# Designing a minibinder against a Pseudofrankia CATRA-associated protein

The target is a CATRA-Associated Small Protein domain-containing protein from Pseudofrankia, and the sequence used may be one domain of it. The site combines two helical stretches, bearing both nonpolar and charged side chains, with neighboring loops, one of them rich in proline.

Target sequence: MGSSPVPADNREQALLTLSLARRWRLSAEQWDEVNKTLTELWKALRAGNPAAFAEAADDLLFFGPPREVTDVDGTVVEPAPGKIQERLNTLIHTLTDPSASLAPSDSRHPDRTKP

Starting binder, a helical miniprotein of 77 residues: SRIQKFFDFVSNFMETVDDDEFDEGSEELLEEIAGSLSLNELKRFVLEFSLQYDDDSLIRRLKKALKEKREKNRRKQ

The two are predicted to dock like this:
Amino acid sequence: MGSSPVPADNREQALLTLSLARRWRLSAEQWDEVNKTLTELWKALRAGNPAAFAEAADDLLFFGPPREVTDVDGTVVEPAPGKIQERLNTLIHTLTDPSASLAPSDSRHPDRTKP
Amino acid sequence: SRIQKFFDFVSNFMETVDDDEFDEGSEELLEEIAGSLSLNELKRFVLEFSLQYDDDSLIRRLKKALKEKREKNRRKQ
Repeated sequence: MGSSPVPADNREQALLTLSLARRWRLSAEQWDEVNKTLTELWKALRAGNPAAFAEAADDLLFFGPPREVTDVDGTVVEPAPGKIQERLNTLIHTLTDPSASLAPSDSRHPDRTKP
Repeated sequence: SRIQKFFDFVSNFMETVDDDEFDEGSEELLEEIAGSLSLNELKRFVLEFSLQYDDDSLIRRLKKALKEKREKNRRKQ
């Protein structure tokens, strides 16, 4: 993938959001919406569409913590179901490892160590 | 950095005032943060704060400020 992908700042912010999502406790309906948003994020990443990627990342950001301000017995919240957890992990790995972008050489960008 | 300066300021404010005083003073603080940071900077601040602090009420208020700033920027287009 030699094309100009999503800018680094957008990818870093998405990484932070995905990392937060691994900690969220949401209702089953909210996780369904998160799953749709992860699909849009993935599609935007593949298409190299920065505006769509940023919009999906913003949508993802606003799911957590739970929007409900009251603790209602009828609302069941849970950690990410296993399938969604795997999608979060896959997206995090893809965004962290530039070699997953089909670079021809085996050299990765030099350091995984954050500044 | 500007984000780190605001992060340090919020952290110090949370440590030095009681909960009642914090609730009253935080509206002005949130307006200052939202007014001083660009949309991208505010988003990063919210993310980094959320990773470090488990204060759901403050995080929701920060996200409300972020949502409002996003809408203002869209209207200028």

All structures and effects on binding described here are computed, and none is measured. The binder faces the site with its third and fourth helices. Each step applies its changes to the reference, the best design so far, and is compared with it. Changes always refer to binder residues.

Step 1. N40L and L47N together are predicted to be very harmful. In helix 3 of the reference, Asn40 hydrogen-bonds to the target's Gln13, while Leu47 lies against the target's Gln13, Leu16, Thr17 and Leu61. The variant cannot be placed reliably on the target. Exchanging polar and nonpolar character plausibly mismatches both positions, though their shares cannot be separated. The starting design remains the reference.

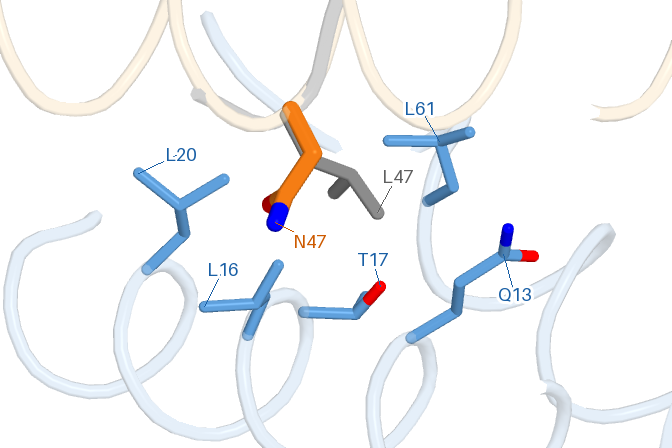
L47N overlaid on the reference pose, with the old side chain gray, the new one orange, and target residues Gln13, Leu16, Thr17, Leu20 and Leu61 blue. Here and below, any dashes link polar atoms that lie close in one sampled model; the text goes by what most predictions agree on, which may be fewer bonds.

Step 2. With K43Q and L51W, the modelled interface deteriorates sharply. The binder's Lys43 forms a salt bridge with the target's Asp58, and its Leu51 rests against the target's Leu16 and Leu20. Glutamine lacks the charge for that bridge, and tryptophan may be too bulky for the leucine's place. No dependable binding geometry emerges to test either idea, and both changes are dropped.

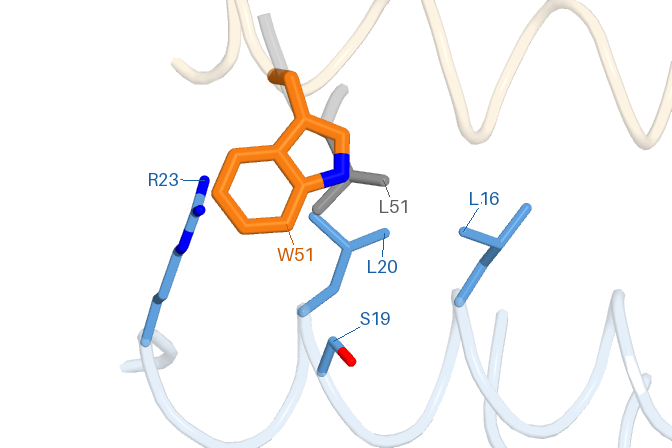
L51W overlaid on the reference pose, near target Leu16, Ser19, Leu20 and Arg23.

Step 3. The pair R44T and S50E is computed to be favorable. Position 44 gives up a salt bridge with the target's Glu12, and the shorter threonine hydrogen-bonds to Gln13 instead. Glu50 keeps the serine's contact with target Leu20 and adds a hydrogen bond to Trp24 and a backbone hydrogen bond with Arg23. Elsewhere, the binder's Asn40, Leu47 and Leu66 newly reach the target's Asp9, Leu20 and Leu61, respectively. This suggests a closer overall fit, though neither change can take sole credit. The variant becomes the reference.

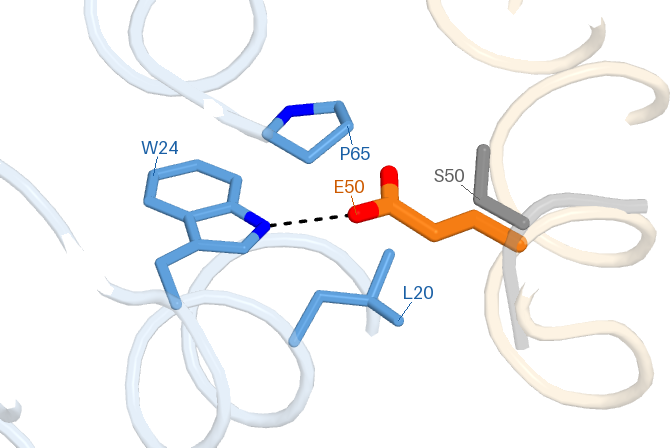
S50E beside target Leu20, Trp24 and Pro65.

Step 4. Combining N40Q with R70Y is predicted to be harmful. Gln40, a methylene longer than asparagine, fails to keep the hydrogen bonds to the target's Asp9 and Gln13. In helix 4, Arg70 forms salt bridges with the target's Asp58 and Asp59, whereas neutral Tyr70 only grazes Glu55 and Asp58. The binder's Thr44 also loses its hydrogen bond. Polar anchoring appears weakened on both helices, and the reference stands.

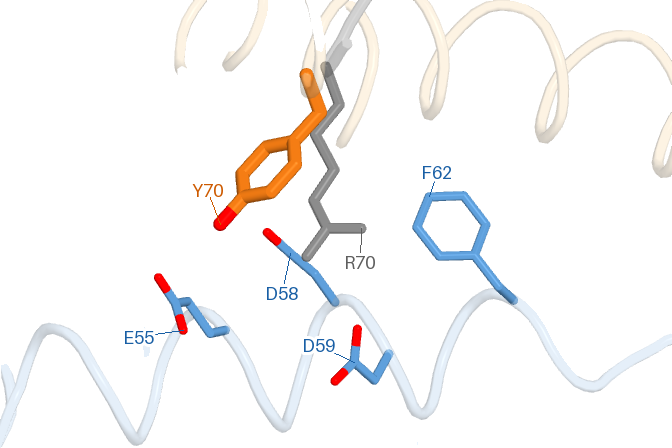
R70Y near target Glu55, Asp58, Asp59 and Phe62.

Step 5. The modelled interface deteriorates with L47M, D56T and R60K. Met47 meets the same target residues as leucine, Thr56 stays against the target's Pro65, and Lys60 adds Pro65 to its contact with Arg67. Elsewhere, the binder's Asn40 loses target Asp9 and its Leu66 loses target Leu61. Flexible methionine may seat the helix less well, but the contacts offer no clear cause. None of the changes is kept.

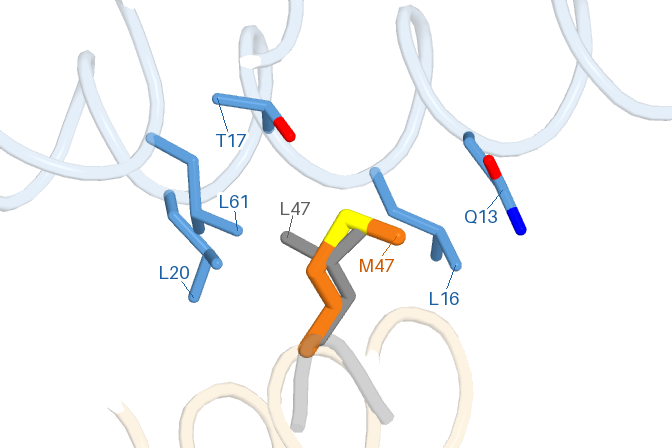
L47M among target Gln13, Leu16, Thr17, Leu20 and Leu61.

Step 6. E50D, I59K and L66F are computed to be strongly unfavorable as a set, leaving the binder's position uncertain. Aspartate may be too short to reach the target's Trp24 as Glu50 does. Lysine puts a charge where Ile59 covers the target's Pro65, and phenylalanine adds bulk where Leu66 meets the target's Leu61 and Phe62. Any of these could be responsible, and all are discarded.

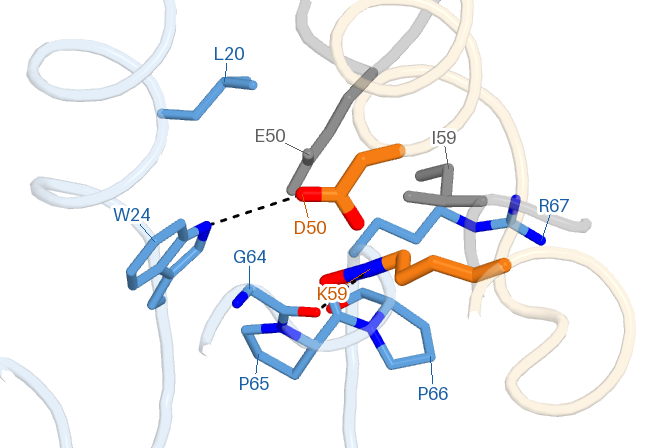
E50D and I59K with target Leu20, Trp24 and the loop from Gly64 to Arg67.

Step 7. N40K, K43Y and K67I make the modelled interface deteriorate severely. They remove the amide that bonds to the target's Asp9 and Gln13, the charge that pairs with its Asp58, and the long side chain lying against its Phe62. No trustworthy complex results, so the new contacts are unknown. As in step 2, loss of the Lys43 salt bridge is a candidate cause. The reference is retained.

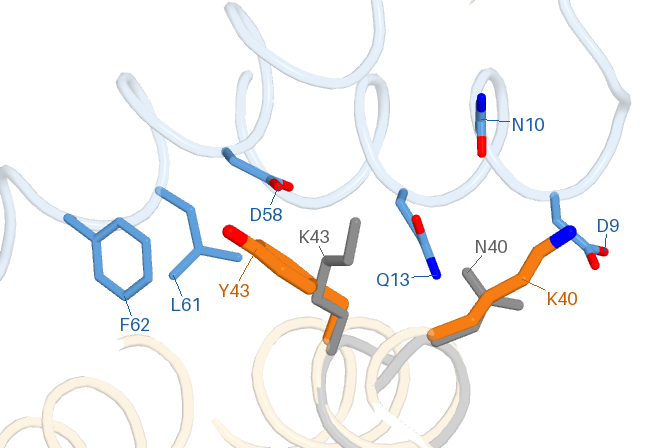
K43Y and N40K overlaid on the reference pose, near target Asp9, Asn10, Gln13, Asp58, Leu61 and Phe62.

Step 8. Introducing L47E and E50Q is predicted to do great harm, and the binder finds no well-defined position. Glu47 would bring a carboxylate among the target's Leu16, Leu20 and Leu61, where shedding water is costly. Gln50 keeps the length of glutamate but loses its charge beside the target's Trp24. By analogy with step 1, polarity at position 47 is the likelier problem. Neither change is adopted.

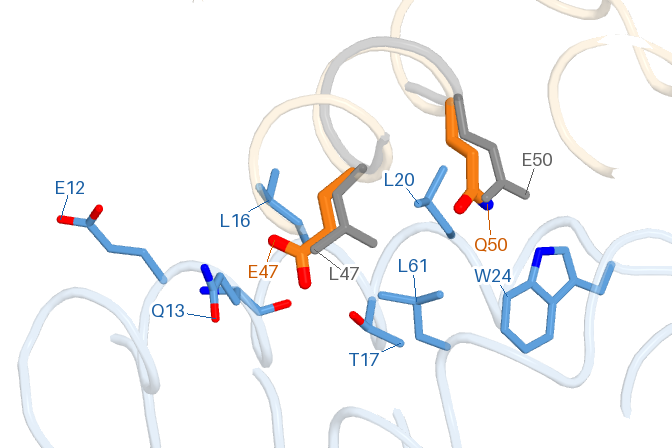
L47E and E50Q overlaid on the reference pose, near target Gln13, Leu16, Thr17, Leu20, Trp24 and Leu61.

Step 9. L51A with D56P is predicted to be harmless, though no better. Ala51 only brushes the target's Leu20 and Arg23, giving up the leucine's contact with Leu16, and Pro56 makes glancing contact with the target's Pro65 and Pro66. The binder's Lys43 gains contact with target Leu61. Positions 51 and 56 therefore seem peripheral, a reminder that not every contact matters equally. The reference stays.

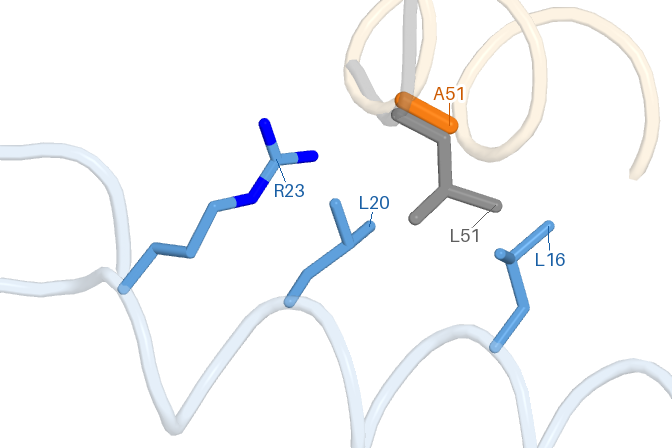
L51A beside target Leu16, Leu20 and Arg23.

Step 10. For L51M, K63Y and R74A, the computed result is highly unfavorable, with no credible docking. In the reference, Lys63 lies along the target's Leu61 and Phe62 and hydrogen-bonds to the backbone of Leu61 and Gly64. Tyrosine cannot readily reproduce that arrangement. Ala74 also forfeits a salt bridge to the target's Glu55. Since position 51 accepts alanine, suspicion falls more on the other changes, without proof. All are rejected.

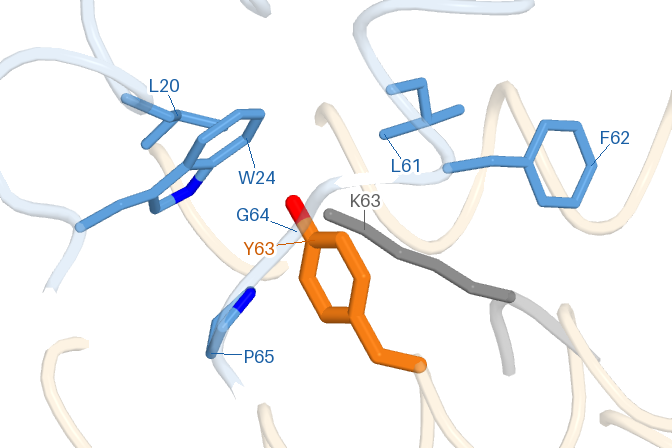
K63Y near target Leu20, Trp24, Leu61, Phe62, Gly64 and Pro65.

Step 11. Under R60P and K63E, the modelled interface deteriorates drastically, and the binder's placement becomes unreliable. Proline removes the contact of Arg60 with the target's Arg67 and may distort helix 4. Glu63 offers a negative charge to backbone carbonyls at the end of a target helix, which suit a hydrogen-bond donor such as lysine. Either effect could suffice, and the reference is unchanged.

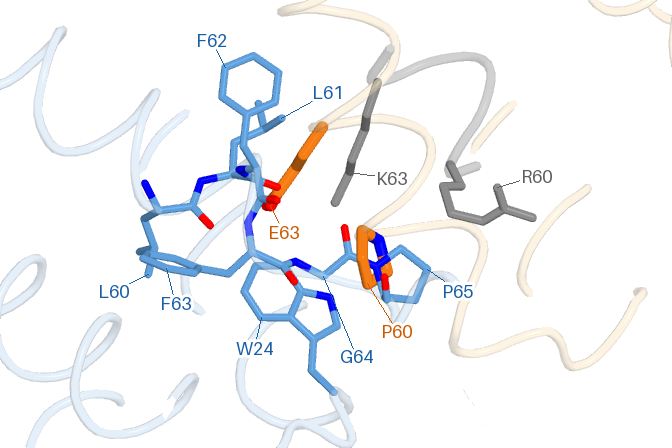
K63E and R60P overlaid on the reference pose, near target Trp24, Leu61, Phe62, Gly64 and Pro65.

Step 12. L47Y and K63M are predicted to be very harmful together. Tyrosine may crowd the space that Leu47 fills among the target's Leu16, Thr17 and Leu20. Methionine resembles the nonpolar stem of Lys63 but lacks the amino group that bonds to the target's backbone. With no convincing complex to inspect, the blame cannot be divided. The variant is set aside.

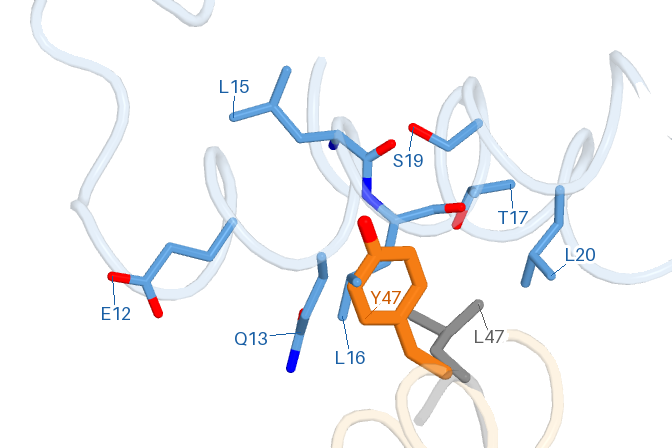
L47Y overlaid on the reference pose, near target Gln13, Leu16, Thr17 and Leu20.

Step 13. The changes L66W and R74L are computed to be unfavorable. Trp66 keeps contact with the target's Leu61 but trades Phe62 for Asp58, while Leu74 loses the salt bridge to Glu55. On helix 3, Asn40 loses its bond to target Asp9 and its backbone bond with Gln13, and Leu47 leaves target Leu20. The large indole may be shifting the whole binder. The reference is kept.

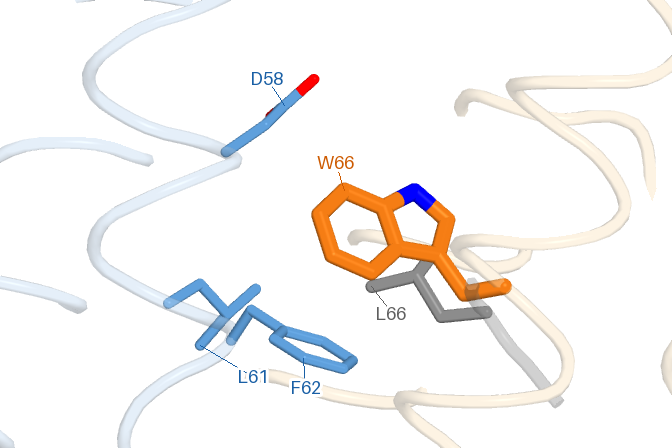
L66W against target Asp58, Leu61 and Phe62.

Step 14. F6Y and D56P leave the modelled interface about as good as before. Position 6, in helix 1, has no lasting contact with the target as either residue. Pro56 lies against the target's Pro65 as aspartate does, although the binder's Leu47 loses target Leu20. With step 9, this suggests that position 56 does not need its charge. Neither change is carried forward.

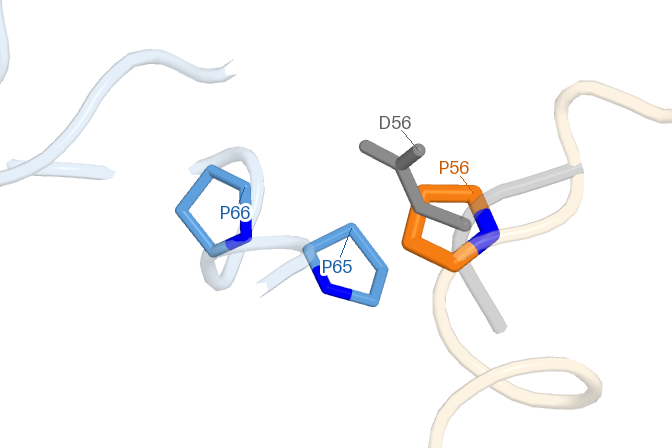
D56P next to target Pro65 and Pro66.

Step 15. Pairing R60Q with R70Y is predicted to be severely harmful, and no reliable binding mode appears. Both changes remove positive charge from helix 4, at the contact with the target's Arg67 and at the salt bridges to its Asp58 and Asp59. Tyr70 also features in the decline of step 4, which suggests that this acidic patch prefers a cation, though Gln60 may contribute. The reference holds.

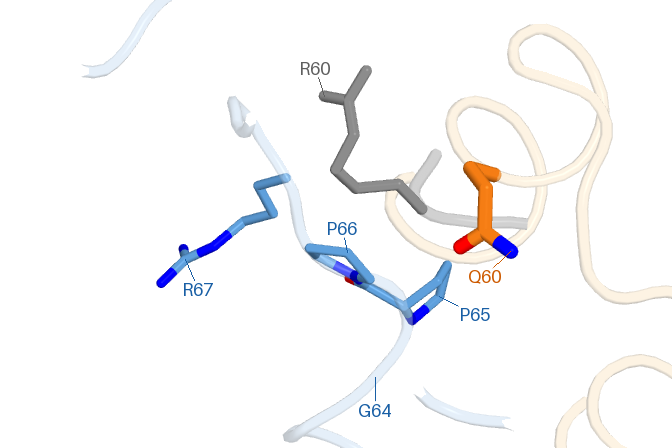
R60Q overlaid on the reference pose, near target Gly64, Pro65, Pro66 and Arg67.

Step 16. With F9K and R70K, the modelled interface improves. Lys70 keeps the salt bridge to the target's Asp58 and pairs with Glu55 in place of Asp59. Unlike tyrosine, it preserves the positive charge, and its smaller head group may fit the patch better. Position 9, in helix 1, makes no persistent target contact before or after, but could act through the binder's fold. Both changes enter the new reference.

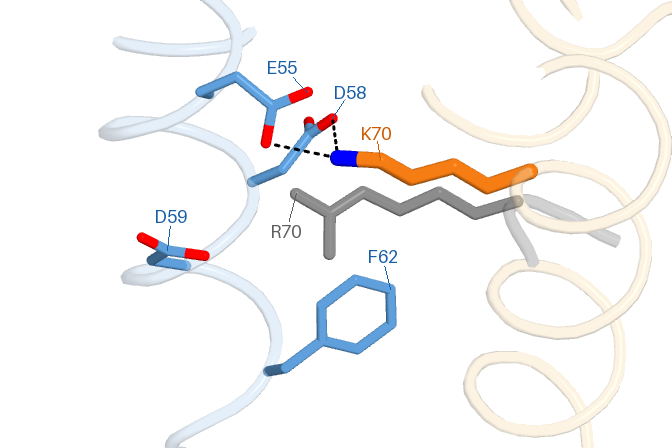
R70K among target Glu55, Asp58, Asp59 and Phe62.

Step 17. D56A and R74K are computed to be neutral. Ala56 leaves the target's Pro65 and only skims Pro66, again marking this position as tolerant. In this reference, where Lys70 pairs with the target's Glu55, position 74 has no sustained target contact as either arginine or lysine. The changes are not retained.

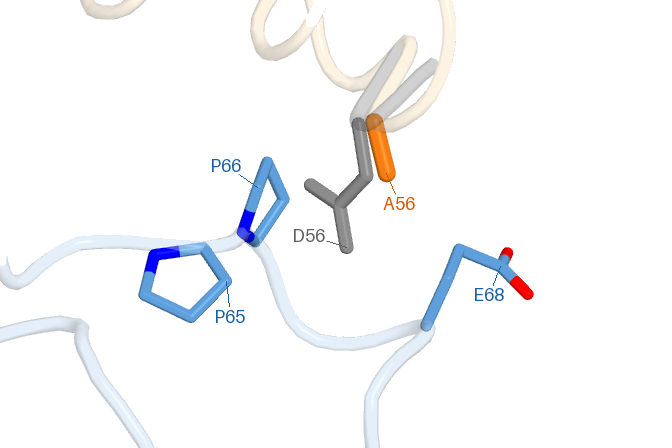
D56A near target Pro65, Pro66 and Glu68.

Step 18. F7L, L42F and K67R are predicted to be helpful. Arg67 of the binder lies against the target's Phe62 as lysine does, and its flat guanidinium group may suit the aromatic ring better. Positions 7 and 42, in helices 1 and 3, have no regular target contact in either form and may adjust the binder's own packing. The contacts alone do not explain the gain. The variant becomes the reference.

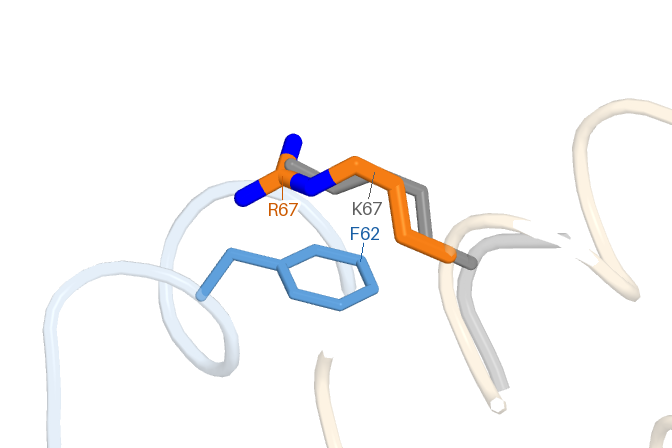
K67R beside target Phe62.

The design from step 18 is the best overall. It carries F7L, F9K, L42F, R44T, S50E, K67R and R70K, and its interface is predicted with confidence and computed to be far better than the starting one.

Final sequence: SRIQKFLDKVSNFMETVDDDEFDEGSEELLEEIAGSLSLNEFKTFVLEFELQYDDDSLIRRLKKALREKKEKNRRKQ

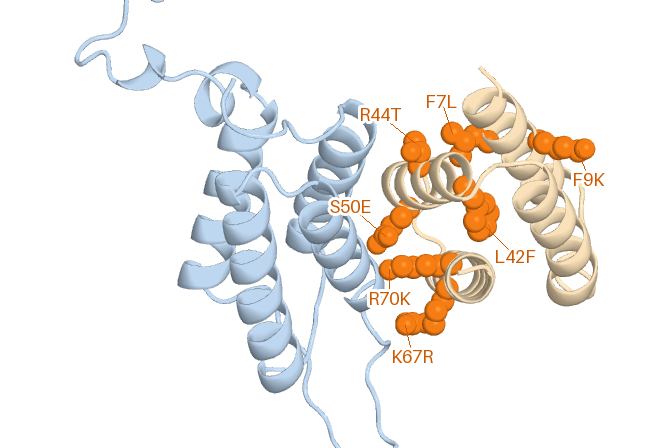
The final complex, with the target pale blue, the binder pale orange, and side chains that differ from the start as orange spheres.

Because changes always come in groups, the preferences of single positions are inferences. On helix 3, the predictions favor leucine at position 47, set among the target's Gln13, Leu16, Thr17 and Leu61. Around it they favor short polar side chains, Asn40 and Thr44, for hydrogen bonds to the target's Gln13, along with Lys43 for target Asp58 and Glu50 for target Trp24.

On helix 4, they favor Lys63 for the backbone of the target's Leu61 and Gly64, and Lys70 for its Glu55 and Asp58. Ile59 covers target Pro65, Arg60 bonds to the backbone of target Pro66, and Leu66 and Arg67 lie against target Phe62. Position 56 accepts proline or alanine, and position 51 accepts alanine. The predictions argue against polar or bulky residues at 47, aromatic bulk at 66, replacing Asn40, and removing the positive charge at 43, 63 or 70.